User: The target is a DUF3168 domain-containing protein from Microbacteriaceae.

Target sequence: MGIVLASALVPTRFVDVEVLVLDFLTARIDAPVHTTVPAERPARFVRLWRNGGAAANRIVDRPQVTVEAWSTDSADAADLANRCRDLLLGAYTPMTLVRGVTEVSGPYSTPDPDTETPRYRFTVQLTVRAKR

Starting nanobody, numbered sequentially: QVQLQESGGGLVQAGGSLRLSCAASGTFDIILRMGWYRQAPGKERELVAGISSDGYTLYADSVKGRFTISRDNAKNTVYLQMNSLKPEDTAVYYCAVRVYNRGPGGQVYEYWGQGTQVTVSS

Predicted complex (target, then binder):
Amino acid sequence: MGIVLASALVPTRFVDVEVLVLDFLTARIDAPVHTTVPAERPARFVRLWRNGGAAANRIVDRPQVTVEAWSTDSADAADLANRCRDLLLGAYTPMTLVRGVTEVSGPYSTPDPDTETPRYRFTVQLTVRAKR
Amino acid sequence: QVQLQESGGGLVQAGGSLRLSCAASGTFDIILRMGWYRQAPGKERELVAGISSDGYTLYADSVKGRFTISRDNAKNTVYLQMNSLKPEDTAVYYCAVRVYNRGPGGQVYEYWGQGTQVTVSS
Repeated sequence: MGIVLASALVPTRFVDVEVLVLDFLTARIDAPVHTTVPAERPARFVRLWRNGGAAANRIVDRPQVTVEAWSTDSADAADLANRCRDLLLGAYTPMTLVRGVTEVSGPYSTPDPDTETPRYRFTVQLTVRAKR
Repeated sequence: QVQLQESGGGLVQAGGSLRLSCAASGTFDIILRMGWYRQAPGKERELVAGISSDGYTLYADSVKGRFTISRDNAKNTVYLQMNSLKPEDTAVYYCAVRVYNRGPGGQVYEYWGQGTQVTVSS
């Protein structure tokens, strides 16, 4: 009974954009990159997560990714956020499934409410082709 | 815990070829970047080739055009095909694998193989 075509029946899939951006930033910045706040929190690190976005169609996704830079110094947190932003907007082509990156909101200060640790957030939208 | 099984090193004459492989096994959710580094005596460890989770490849200038990296995601294995080998390619080659575990507190961990000797005689 016919399941010998399982590979031919595999649907087009969108990649996990968090994994893609995590891999990209980890290779290019000199701070740890995470998707959550680590239990052993570094003094300086970057956090990112998918903050929504909808597929345009079956083969193109438009995820929104929020990036958050933490540091002990507010100016350094802003600089780290801007470096991540510059990489994503200007140097994204090594992410071969990514066809474009646009800015949704630029970096803004949002200190951690519990510790008042300096941090800056921004959001980009990626245009991502499905993998066949 | 992640274990890396490296193979494919050895002694070869200049102009020859070798294929390194490195299979990852153990407990992890996602393999991010896989790659190969090398270290010759008295030198710092350097990246030779890397391949991202979506297949983007990066090569050191000294190996571009001679080495090819690839990965088989179903087998969690990375390969380095080394052609036109030169004596300056002599080094210990290390597999490096970056993994990510999902869930609360998701974290990136990097694991290194024990290294395999590649010796290219003139």

Expert: All structures and outcomes here are computed predictions, untested by experiment.

User: What do R33K and R98I do together? Binder R33 grazes target D23, and binder R98 rests against target T26.

Expert: The variant is predicted to bind more tightly and becomes the parent. K33 and I98 both contact T26. The pose shifts, bringing binder S52 and Y56 against target A27, though binder S53 and D54 each lose a hydrogen bond. Neither change can be credited alone.

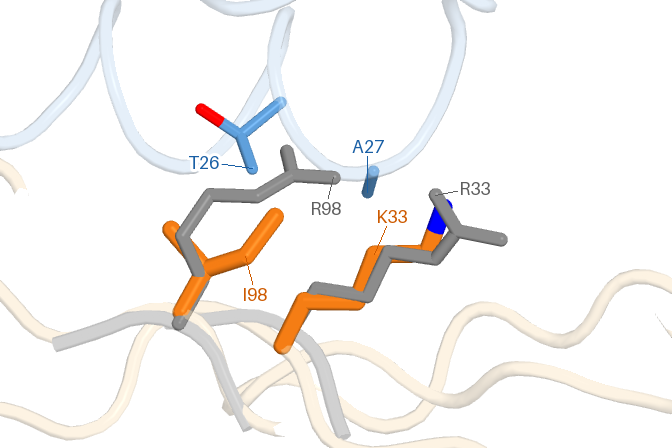
R33K and R98I near target T26 and A27, with old side chains gray, new ones orange and target residues blue. Here and below, any dashes link polar atoms that lie close in one sampled model; the text counts only contacts that most of the models share.

User: And L32G? This CDR1 leucine sits against target L22, D23 and T26.

Expert: Predicted binding is far weaker, and no reliable pose emerges. Removing the side chain probably strips away a central hydrophobic contact.

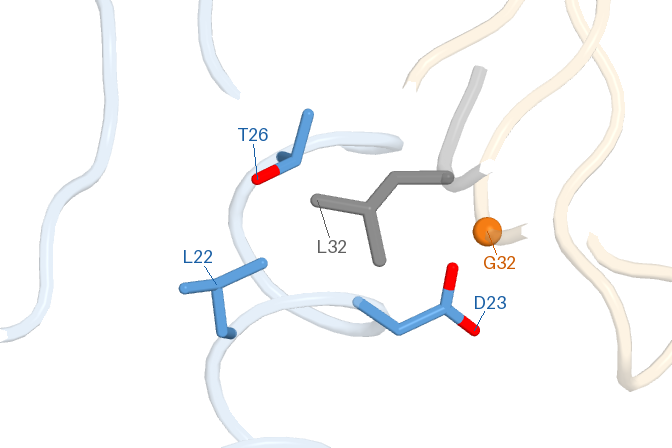
L32G beside target L22, D23 and T26.

User: R102 in CDR3 forms a salt bridge with target D16. What about R102Y?

Expert: Predicted binding is about the same, so the parent stays. Tyrosine lies against target V19, perhaps making up for the lost charge pair.

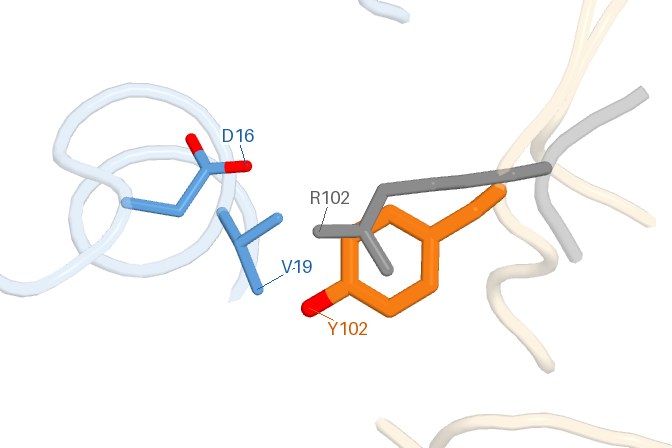
R102Y with target D16 and V19.

User: What does Q107T do? The glutamine hydrogen-bonds to target T35.

Expert: It makes little predicted difference and is not kept. Threonine only brushes target T36, but binder G106 now hydrogen-bonds to T35 through its backbone, which may compensate.

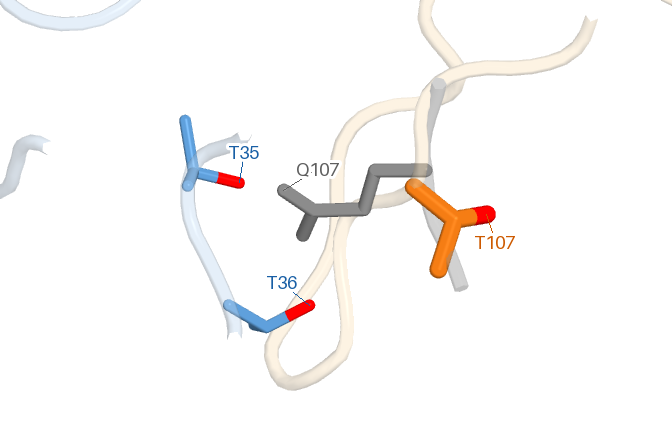
Q107T near target T35 and T36.

User: How about L32K, at the leucine touching target L22, D23 and T26?

Expert: This variant is predicted to bind far more weakly and has no dependable pose. Although D23 is acidic, the spot probably favors a nonpolar side chain over a partly buried charge.

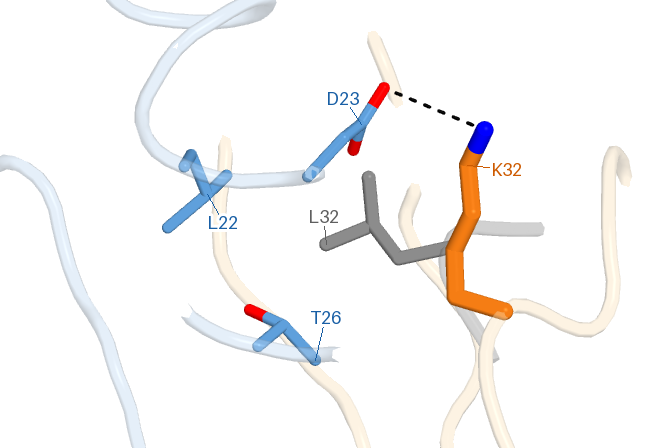
L32K beside target L22, D23 and T26.

User: Binder K33 leans on target T26. What happens with K33T?

Expert: Much weaker binding is predicted, with the binder's placement left uncertain. Threonine may be too short to reach across as lysine does.

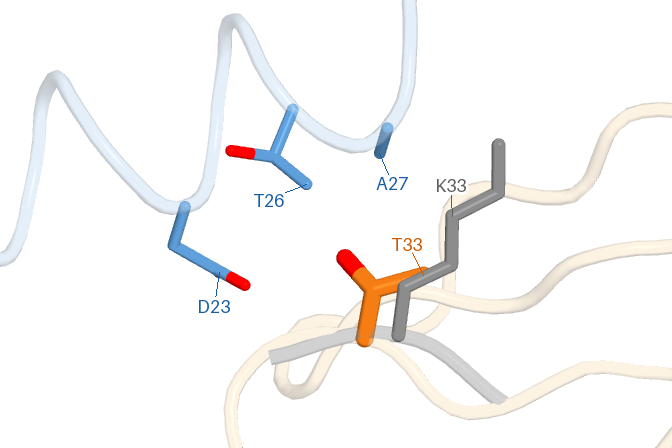
K33T near target D23, T26 and A27.

User: And L32I, swapping the leucine on target L22, D23 and T26 for its isomer?

Expert: It is predicted to bind more weakly. Isoleucine meets the same residues, but binder I98 loses contact with T26. Branching nearer the backbone may disturb the local fit.

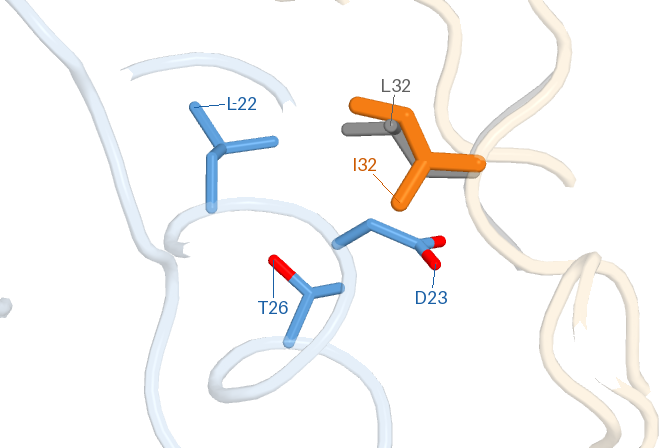
L32I beside target L22, D23 and T26.

User: G106 in CDR3 has no steady contact with the target. What does G106E do?

Expert: Tighter binding is predicted, and this becomes the parent. Glutamate lies against target P38 and hydrogen-bonds to the backbone of A39, probably giving CDR3 an extra hold on that loop.

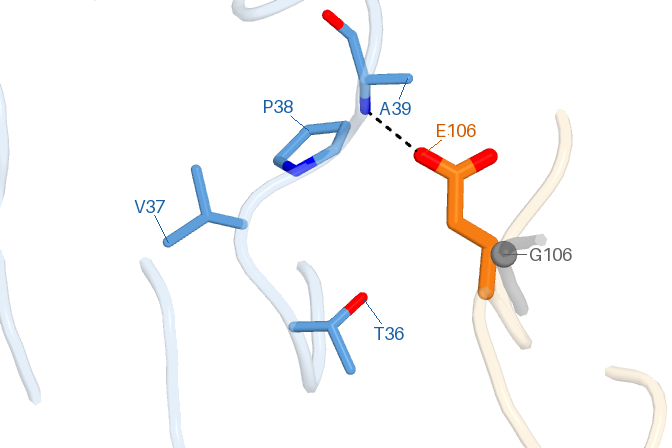
G106E along target T36, V37, P38 and A39.

User: Next door, Q107 hydrogen-bonds to target T35. How does Q107Y fare?

Expert: The prediction is weaker binding. Tyrosine only skims target T35 and T36. Threonine also gave up this side-chain bond, but gained a neighboring backbone bond, and tyrosine shows no such replacement.

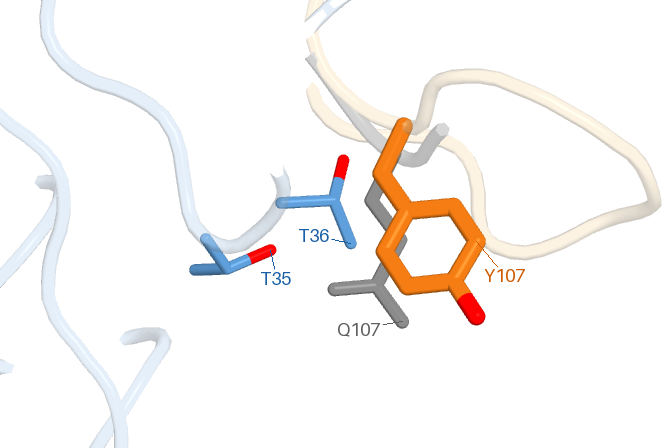
Q107Y near target T35 and T36.

User: What about L32V with S53T? L32 touches target L22 and D23, while S53 in CDR2 hydrogen-bonds to D23.

Expert: Together they are predicted to bind far more weakly. V32 keeps those contacts and T53 adds a backbone hydrogen bond to D23, yet binder I98 comes away from target T26. That echoes L32I and casts suspicion on valine, though the changes are not separated.

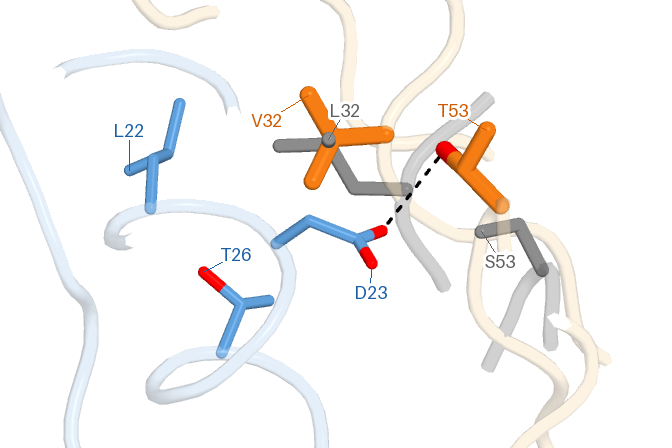
L32V and S53T with target L22, D23 and T26.

User: And Y56F with V108T? Binder Y56 rests on target A27 and R28, and binder V108 on target L22 and H34.

Expert: Predicted binding is much weaker. F56 retains its contacts, but T108 only grazes target L22, V33 and H34, and binder E106 loses its bond to target A39. A hydroxyl may suit this largely nonpolar patch poorly, but either change could contribute.

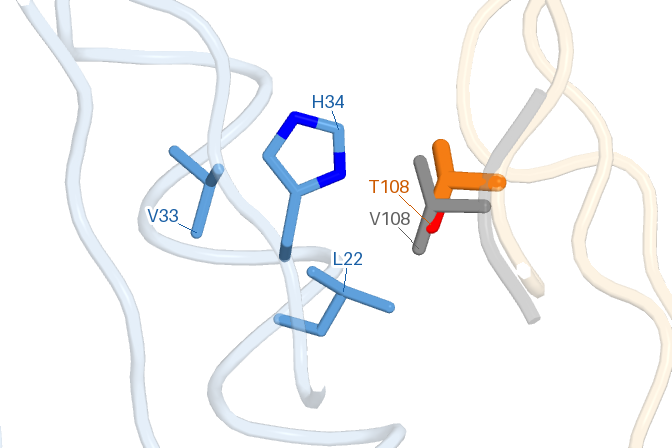
V108T near target L22, V33 and H34.

User: What if F28L accompanies Q107Y? Binder F28 has no steady target contact, and Q107 bonds to target T35.

Expert: The pair is predicted to bind far more weakly than the parent. L28 makes no lasting contact either, and Y107 just brushes T35. Q107Y alone costs less, so F28L may unsettle CDR1, which the contacts cannot show.

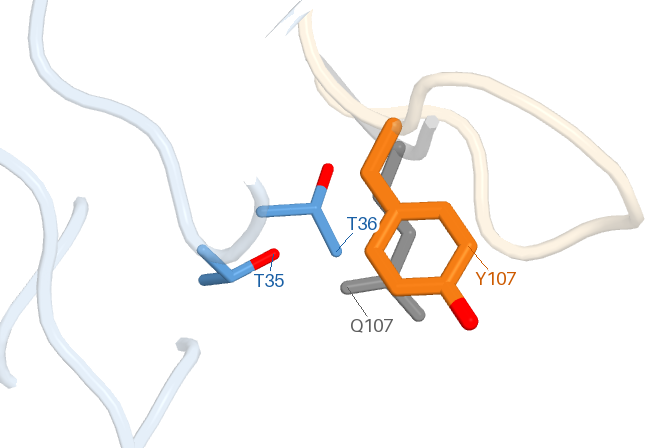
Q107Y with target T35 and T36.

User: How does V108W fare, replacing the valine against target L22 and H34?

Expert: Far weaker binding is predicted, and no convincing pose forms. Tryptophan is probably too large for the space.

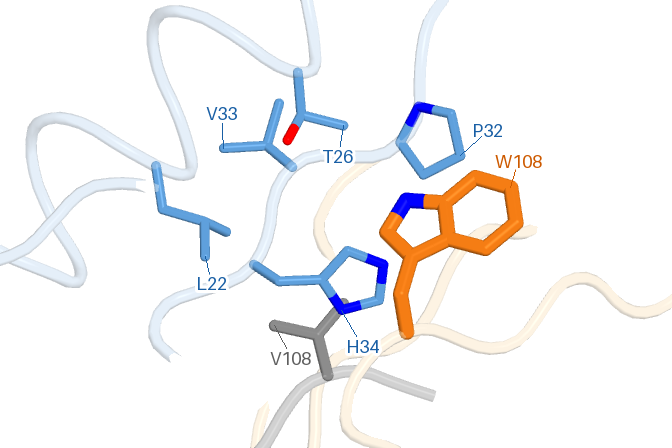
V108W among target L22, T26, P32, V33 and H34.

User: Y56 in CDR2 covers target A27 and R28. What does Y56G do?

Expert: Predicted binding hardly changes, and the parent stays. Glycine makes no steady contact, so the ring seems dispensable. That also points toward V108T as the costly half of the earlier pair.

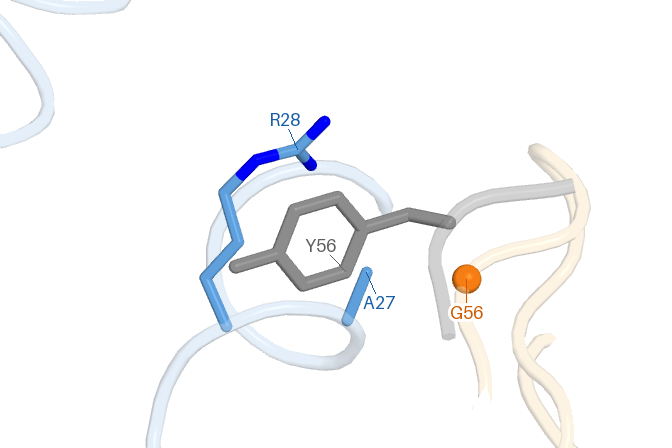
Y56G near target A27 and R28.

User: Binder S52 sits against target A27. What about S52G?

Expert: This variant is predicted to bind more tightly and is the new parent. Glycine scarcely meets A27, but binder L32 regains contact with target T26, and binder K33 hydrogen-bonds to the backbones of target T26 and I29. Trimming the serine may let CDR1 settle closer.

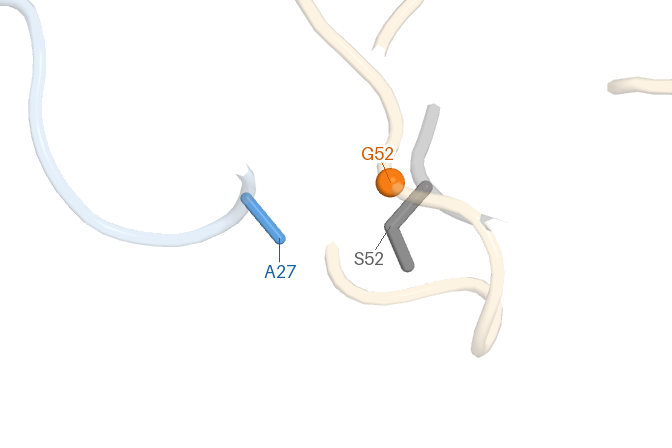
S52G beside target A27.

User: And V108L, at the valine contacting target L22 and H34?

Expert: Binding is predicted to be weaker. Leucine touches both residues, but binder K33 and E106 lose their bonds to target I29 and A39, and framework L47 leaves target D30. The extra bulk may nudge the binder out of position.

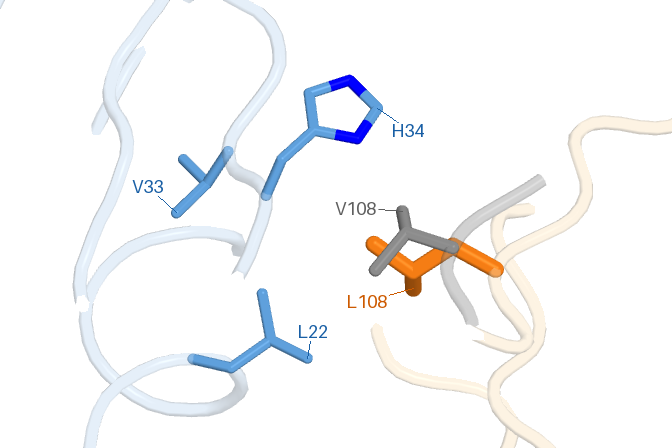
V108L near target L22, V33 and H34.

User: Which design comes out best?

Expert: The one carrying R33K, R98I, G106E and S52G. It is predicted to bind far more tightly than the start, with a confidently modelled interface.

Its sequence: QVQLQESGGGLVQAGGSLRLSCAASGTFDIILKMGWYRQAPGKERELVAGIGSDGYTLYADSVKGRFTISRDNAKNTVYLQMNSLKPEDTAVYYCAVIVYNRGPGEQVYEYWGQGTQVTVSS

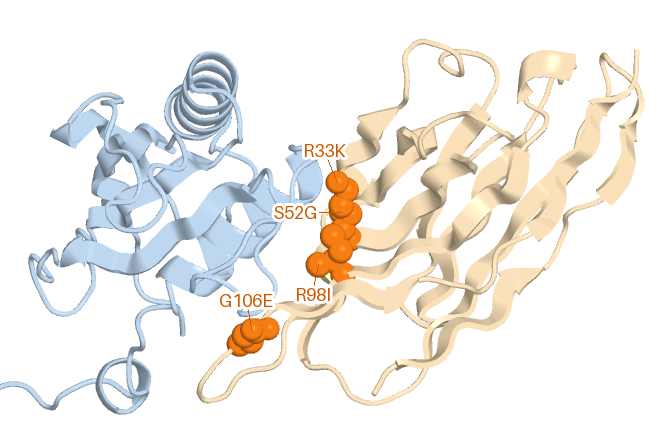
The final complex, target pale blue and binder pale orange, with side chains that differ from the start as orange spheres.

User: What does this target want from a binder?

Expert: The predictions favor a close fit around the target helix bearing L22, D23 and T26. On the binder, that means leucine at 32, a long lysine at 33 reaching the target backbone, and a compact nonpolar valine at 108. Glycine at 52 seems to make room, while isoleucine at 98 is supported only alongside K33.

Polar contacts surround this core: binder S53 with target D23, Q107 with target T35, and E106 with the backbone of target A39. Binder positions 56 and 102 each tolerate the single substitution tried there.

The predictions argue against shrinking, charging or rebranching L32, shortening K33, placing tyrosine at 107, enlarging V108 and, less certainly, making it polar.